The starting design was a 93-residue helical minibinder that lay against a nucleotidyltransferase domain-containing protein from the TACK group, mainly along the binder's fourth helix. All structures and outcomes described here are model predictions, and none was measured experimentally.

Target sequence: MESGRKALEHLNNYRAVAERVKSLVKAYWGDAVVYVFGSAVEGRYTAASDIDILIVVDGVSKEEGDRVKALIYERIDAPIELHIASRDEFEGWYKRFIEVLEEV

Starting design: PSKIDILVAQMKKSGLNVTKEDVKKILKKAKKESTDVDKVVKKFGRELAKLVVKKQAPGLSEEEKELLIEEIFAYLKWKFRPIIYRLVLEAQQ

Here is the predicted structure of the unmutated complex.
Amino acid sequence: MESGRKALEHLNNYRAVAERVKSLVKAYWGDAVVYVFGSAVEGRYTAASDIDILIVVDGVSKEEGDRVKALIYERIDAPIELHIASRDEFEGWYKRFIEVLEEV
Amino acid sequence: PSKIDILVAQMKKSGLNVTKEDVKKILKKAKKESTDVDKVVKKFGRELAKLVVKKQAPGLSEEEKELLIEEIFAYLKWKFRPIIYRLVLEAQQ
């Protein structure tokens, strides 16, 4: 599919995509830290892969997090998957089980 | 028009033929499985992909259908995620 070729272009250039996401995230949550992980960072992606983006921030309710993710998805035309974690979830799970986390 | 009407129209424009009733049924089913918006969005998108393959490529082998389902699901996850995400978010309220 034509979209598969464009998806691979974004996956090849995931850092640029992640920087755009980071800019949007920081407008809502100035103290958030943004990481990329998964197949894009590890170089094992296909045309069906997502760019996994982790937003580490405290004090964000589930409802606010979902609302902001909706806004980001509306503004970024790339195959992203957004994850929001508290600092505790980041330290307790992501850092322990995700081998490669690249800070944006 | 409703977000379901918009989704149906946009999917049809992309060659993915679904009805408003199909979308409503799949959304209801996906909402019953979880209150987590991300999980509902993924379930909803995958069920839409399965429906499209069942309707538009019934003659494929099960292996071929699964591959096509994954392709369509990936397409939906990217190109339709904004409207699907918003639709699910509103339906959870």

On helix 4, Trp78 nestled among the target's Lys6, Ala7, His10, Asp77, Ala78 and Pro79, while Pro82, Tyr85 and Leu89 followed a target helix from Asp66 to Glu74. Around them, the binder's Lys42, Lys77, Lys79, Arg81 and Arg86 paired with acidic side chains. Each candidate was made from the working design, initially this one, and its replacements were carried forward only if it ranked higher.

The first candidate put asparagine in place of Lys42, histidine in place of Lys77 and alanine in place of Tyr85. The lysines had formed salt bridges with target Glu81 and Asp50, respectively, and the tyrosine had covered target Lys69, Ala70 and Tyr73 while hydrogen-bonding to Asp66. Predicted binding was greatly reduced, and the binder could not be placed reliably. Losing two charges and a ring together probably removed too much of the interface.

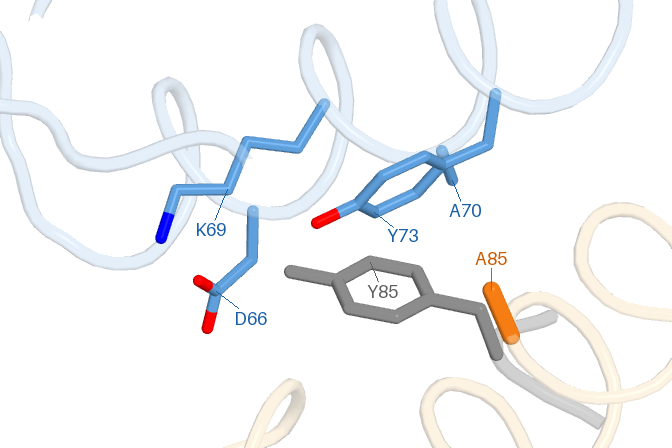
Alanine in place of Tyr85 near target Asp66, Lys69, Ala70 and Tyr73, with the old side chain gray, the new one orange and target residues blue. Here and below, any dashes link polar atoms that lie close in one sampled model; the discussion ignores those that don't recur across predictions.

Next came glutamate in place of Lys25, a helix 2 residue without lasting target contact. This candidate ranked higher and became the working design. Glu25 also stayed off the interface, and although binder Arg86 now rested against target Ala70 and Glu74, any link was presumably indirect.

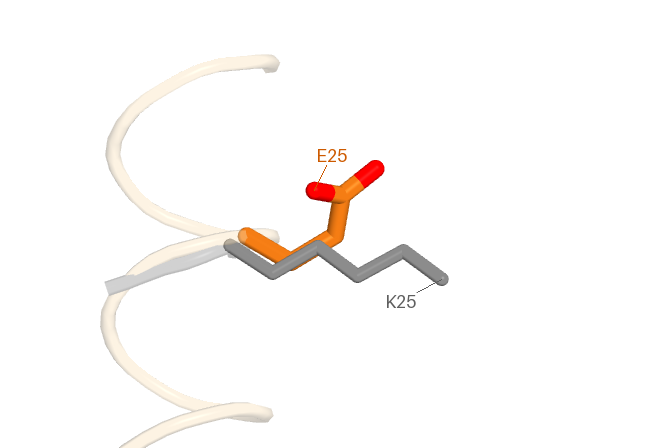
Glutamate in place of Lys25, with no target residue close enough to draw.

Leucine in place of Lys3 and glutamate in place of Leu67, both outside the interface, accompanied histidine in place of Tyr75, which had leaned on target Ser3. Computed binding went down. His75 hydrogen-bonded to that serine, but binder Arg86 lost its packing against target Ala70 and Glu74, which may have contributed.

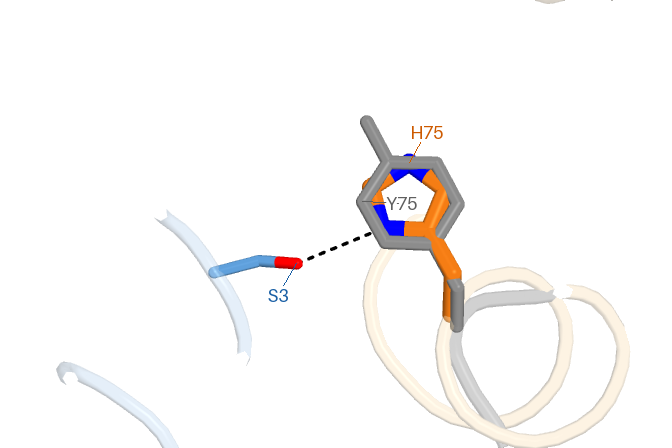
Histidine in place of Tyr75 beside target Ser3.

Another candidate carried glutamine in place of Asp38 and tyrosines in place of Lys77 and Arg86. On the target, the aspartate had paired with Lys62 and Lys69, the lysine with Asp50, and the arginine with Glu74. The predicted loss was large. No dependable binding arrangement emerged, plausibly because neutral side chains could not sustain those charge pairs.

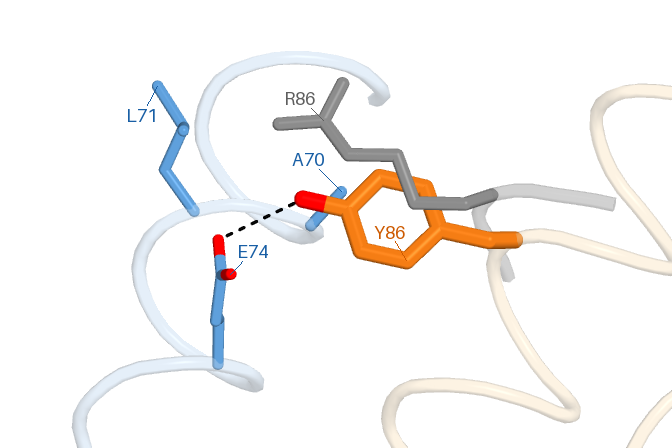
Tyrosine in place of Arg86 near target Ala70, Leu71 and Glu74.

Asparagine in place of Lys42, the helix 3 partner of target Glu81, was then combined with phenylalanine in place of Glu70, which had no regular partner. Predicted binding was essentially unchanged. The salt bridge disappeared while Phe70 settled against target Ala48, so a new nonpolar contact may have offset the lost attraction.

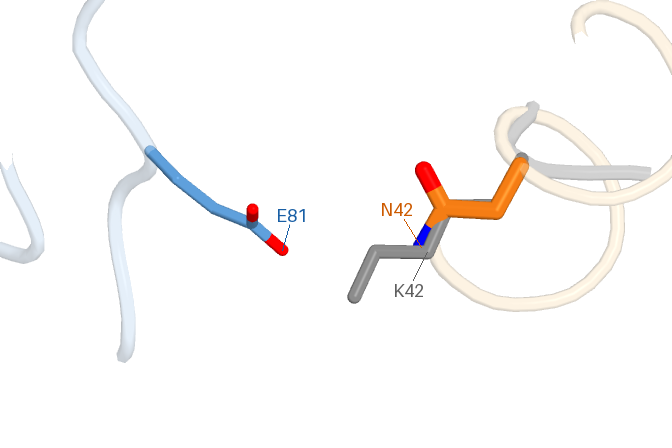
Asparagine in place of Lys42 beside target Glu81.

Lysine in place of Glu63 reversed a charge on a stretch of helix 4 clear of the target. The candidate ranked about the same, consistent with the lysine also finding no partner.

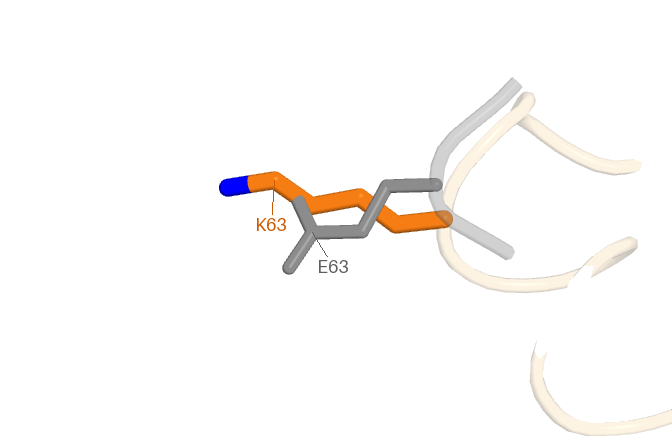
Lysine in place of Glu63, with no target residue nearby.

Leucine in place of Lys3, away from the interface on helix 1, was next tried alone. It was predicted to diminish binding sharply. The leucine did not engage the target, and binder Arg86 slipped off target Ala70, a small change that hardly explained the result.

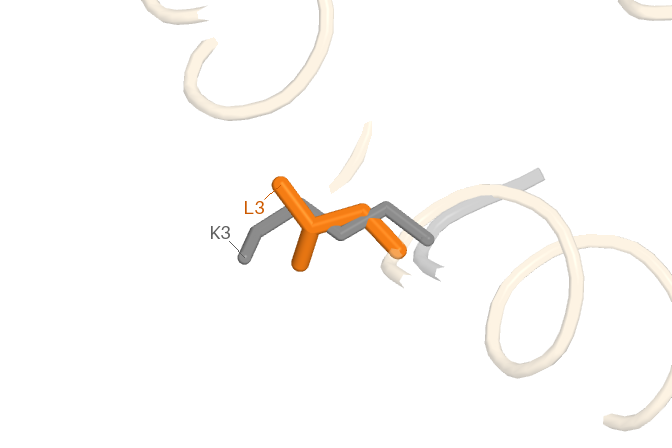
Leucine in place of Lys3, with no target residue in view.

Methionine in place of Arg81 altered a helix 4 residue that lay against target Tyr73 and hydrogen-bonded to the backbone of target Ile80. Predicted binding was reduced. Methionine preserved the packing but could not donate the hydrogen bond, suggesting that arginine's charged, polar tip mattered beyond its hydrocarbon stem.

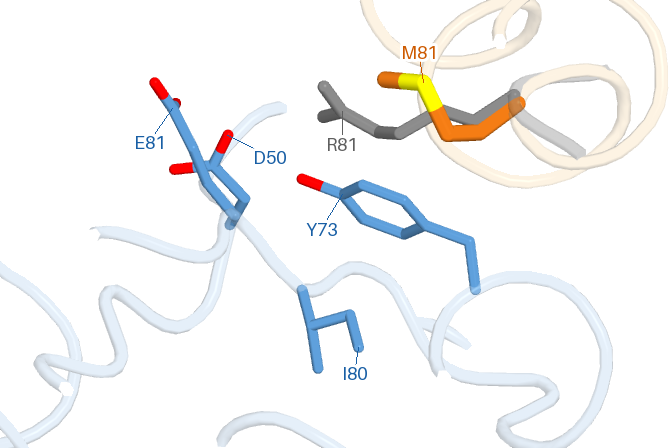
Methionine in place of Arg81 among target Asp50, Tyr73, Ile80 and Glu81.

The following candidate had alanine in place of Ser14, histidine in place of Tyr75 and serine in place of Arg86. The first position lay outside the interface, the tyrosine had touched target Ser3, and the arginine had rested on target Ala70 and paired with Glu74. It ranked far lower. His75 again hydrogen-bonded to target Ser3, while Ala14 and Ser86 made no lasting contact. Losing the long, charged arginine was a likely cause, though it was not tested separately.

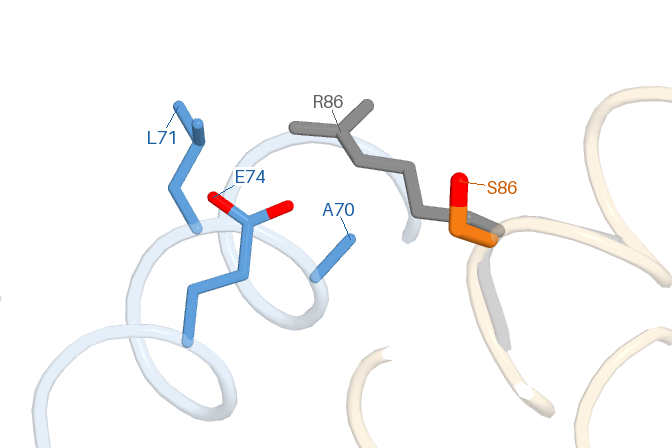
Serine in place of Arg86 near target Ala70, Leu71 and Glu74.

Lysine in place of Glu64 reversed another helix 4 charge that had no target partner. Computed binding went down steeply. The lysine had no partner either, and the contacts did not explain the contrast with neighbouring position 63.

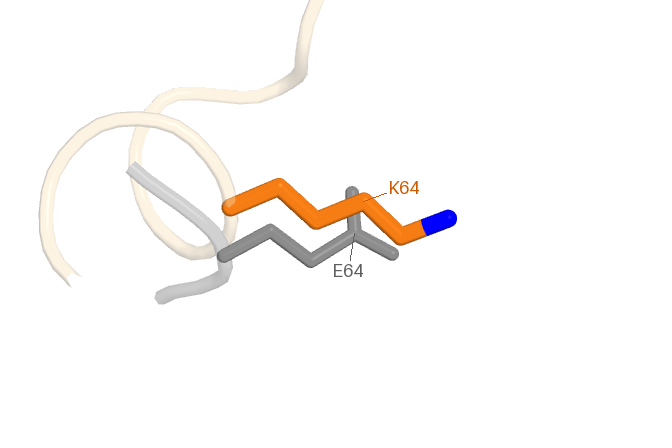
Lysine in place of Glu64, with no target residue nearby.

Glutamate in place of Asn17, methionine in place of Lys31 and serine in place of Gly45 changed a loop, helix 2 and helix 3, all off the interface. Predicted binding was improved, and all three entered the working design. None engaged the target, and binder Tyr85 even lost its hydrogen bond to target Asp66. An effect on the binder's own fold or overall charge was possible, but the contacts gave no explanation.

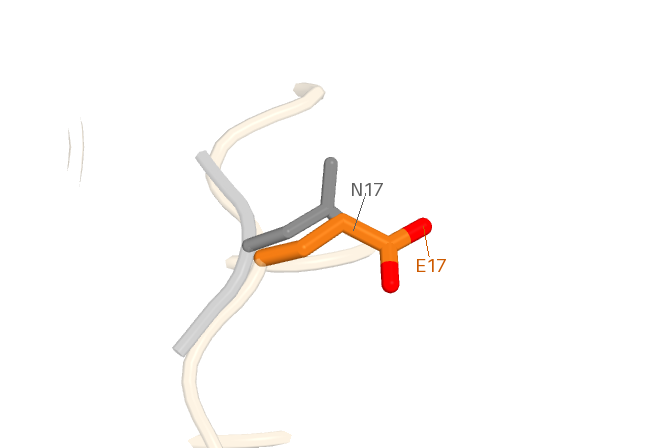
Glutamate in place of Asn17, with no target residue in view.

Serine in place of Thr35 removed a methyl group from a loop residue with no persistent target contact. Computed binding stayed about level, and the serine likewise remained free of the target.

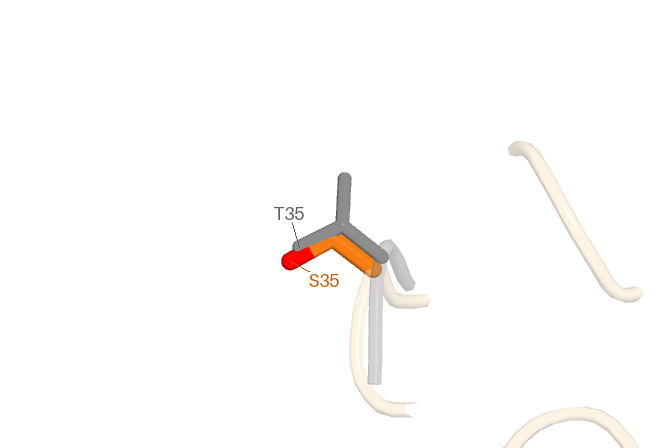
Serine in place of Thr35, with no target residue close enough to draw.

On helix 4, histidine in place of Lys79 was joined by valines in place of Pro82 and Tyr85. On the target, the lysine had paired with Asp77, the proline had touched Tyr73 and Glu74, and the tyrosine had spanned Asp66, Lys69, Ala70 and Tyr73. The result was a predicted loss. Val82 kept the proline's contacts, but His79 traded the salt bridge for a hydrogen bond to target Ser3, and Val85 reached only target Ala70 and Tyr73. The missing charge and smaller footprint may both have counted, although contacts elsewhere also shifted.

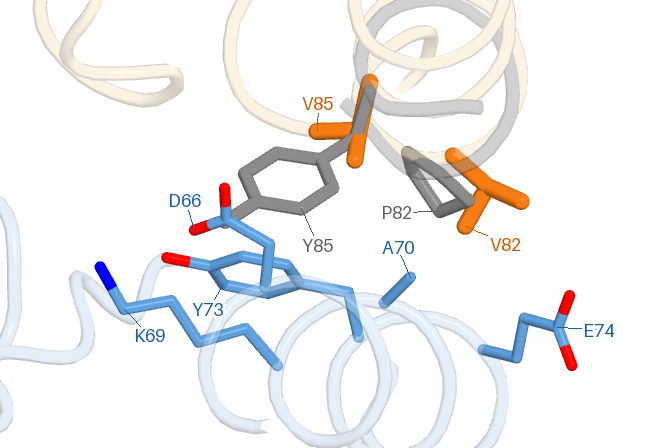
Valines in place of Tyr85 and Pro82 against target Asp66, Lys69, Ala70, Tyr73 and Glu74.

Asparagine in place of Lys42, which still paired with target Glu81, was then examined by itself. The candidate ranked lower. The shorter, neutral side chain only grazed that glutamate, and binder Arg81 lost its salt bridge to target Asp50. This supported a role for positive charge here, which Phe70 may earlier have masked.

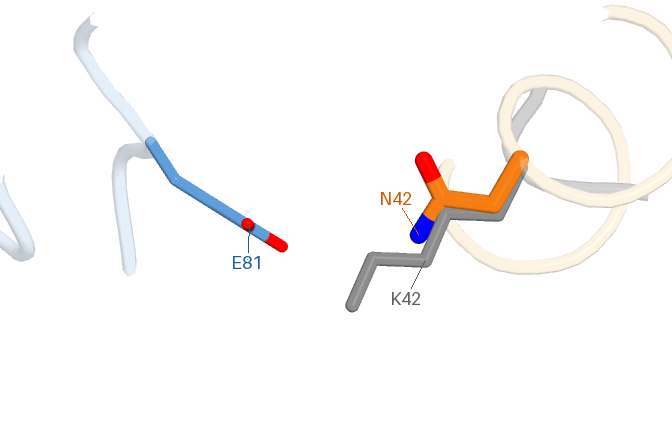
Asparagine in place of Lys42, shown with target Glu81.

Methionine in place of Phe44, a helix 3 residue outside the interface, came with phenylalanine in place of Tyr85, which covered target Asp66, Lys69, Ala70 and Tyr73. The pair was predicted to boost binding and joined the working design. Phe85 covered the same patch, suggesting that the hydroxyl was dispensable, while Met44 stayed clear of the target. Binder Glu71 now touched target Met1, and binder Lys77 hydrogen-bonded to the backbone of target Ala48. Either replacement could have produced the gain.

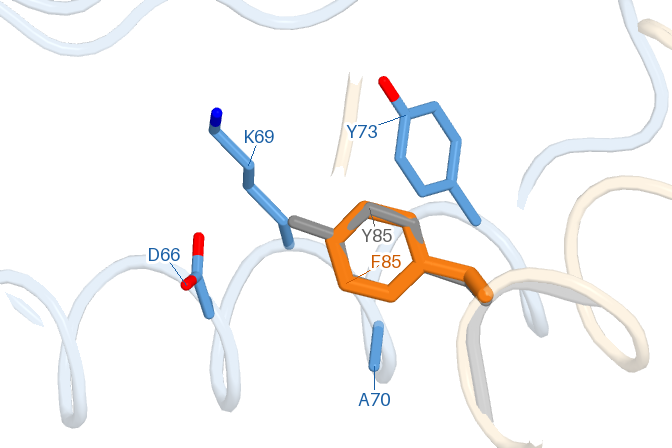
Phenylalanine in place of Tyr85 against target Asp66, Lys69, Ala70 and Tyr73.

A further candidate placed methionine at the noncontacting Ser45 and tyrosine in place of Phe85, on that same target patch. Computed binding went down. The ring kept its neighbours and binder Arg81 gained polar contacts with target Tyr73 and Glu81, but the newly acquired contacts with target Met1 and Ala48 vanished. This hinted at a preference for phenylalanine, although Met45, itself off the interface, could also have been responsible.

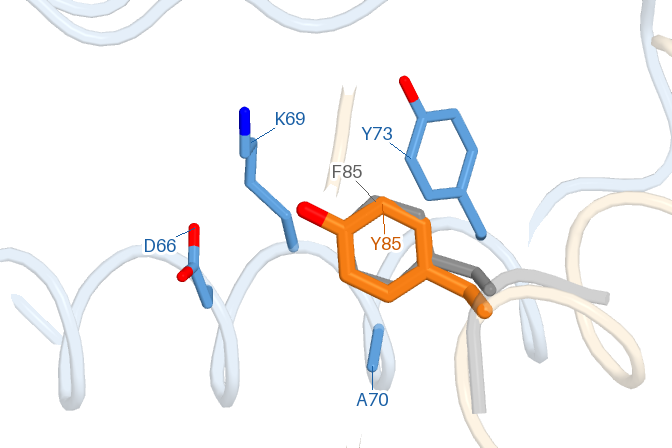
Tyrosine in place of Phe85 against target Asp66, Lys69, Ala70 and Tyr73.

Lysine in place of Asp36, arginine in place of Lys42 and tyrosine in place of Trp78 were tried together. The aspartate had paired with target Lys62, the lysine with target Glu81, and the tryptophan had sat between the target's His10 helix and Asp77 loop. Predicted binding was about unchanged. Lys36 had no partner, whereas Arg42 bridged target Asp50 and Glu81. Tyr78 packed less widely but hydrogen-bonded to target His10 and Asp77, so gains and losses may have cancelled.

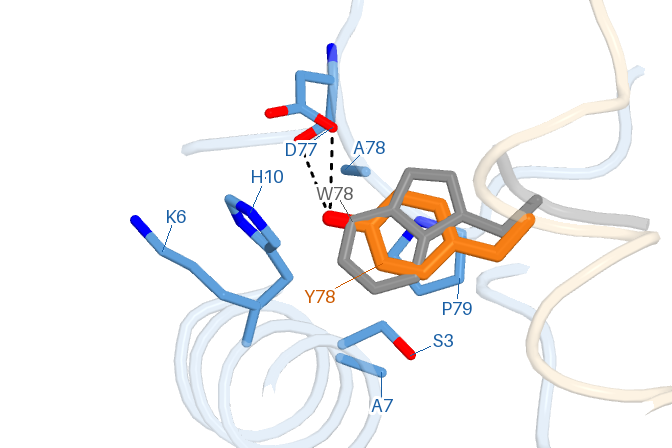
Tyrosine in place of Trp78 among target Lys6, Ala7, His10, Asp77, Ala78 and Pro79.

Arginine in place of Lys77 changed a residue that paired with target Asp50 and hydrogen-bonded to the backbone of target Ala48. The ranking hardly moved. Arginine made both interactions, suggesting that either long, positive side chain suited this loop of the target.

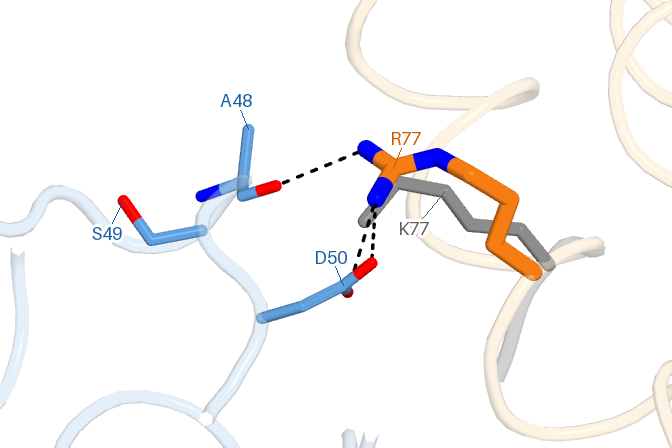
Arginine in place of Lys77 beside target Ala48, Ser49 and Asp50.

The best design overall therefore carried Glu17, Glu25, Met31, Met44, Ser45 and Phe85, of which only Phe85 steadily touched the target. It ranked far higher than the starting design, and its interface was predicted with confidence.

Final design: PSKIDILVAQMKKSGLEVTKEDVKEILKKAMKESTDVDKVVKKMSRELAKLVVKKQAPGLSEEEKELLIEEIFAYLKWKFRPIIFRLVLEAQQ

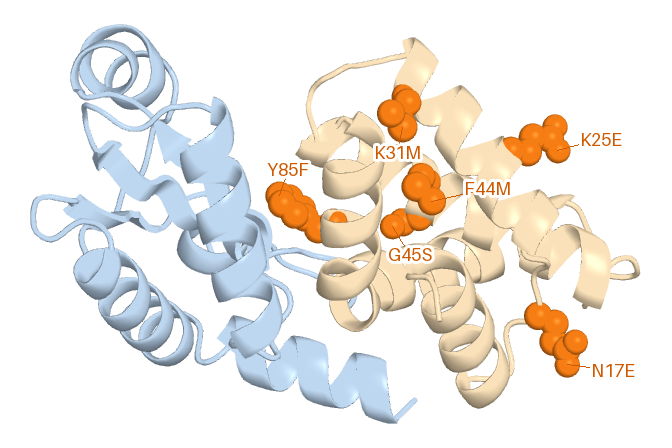
The whole final complex, with the target pale blue, the binder pale orange and side chains that differ from the start as orange spheres.

Taken together, the predictions favored a binder helix with aromatic side chains flanked by positive charges. Position 78 suited tryptophan, with tyrosine tolerated alongside other replacements. Position 85 suited a ring, probably phenylalanine, broad enough to span target Asp66 to Tyr73, with binder Val37, Pro82 and Leu89 packing nearby. Long basic side chains were favored at binder position 42 for target Glu81, at 77 and 81 for target Asp50, at 79 for target Asp77 and at 86 for target Glu74, while binder Asp36 and Asp38 faced target lysines. Single replacements supported the need for charge at 42 and 81, whereas the case for the others came from combinations. The predictions argued against neutralizing these basic residues or shrinking position 85, and against leucine at binder position 3 or lysine at 64, even though neither touched the target.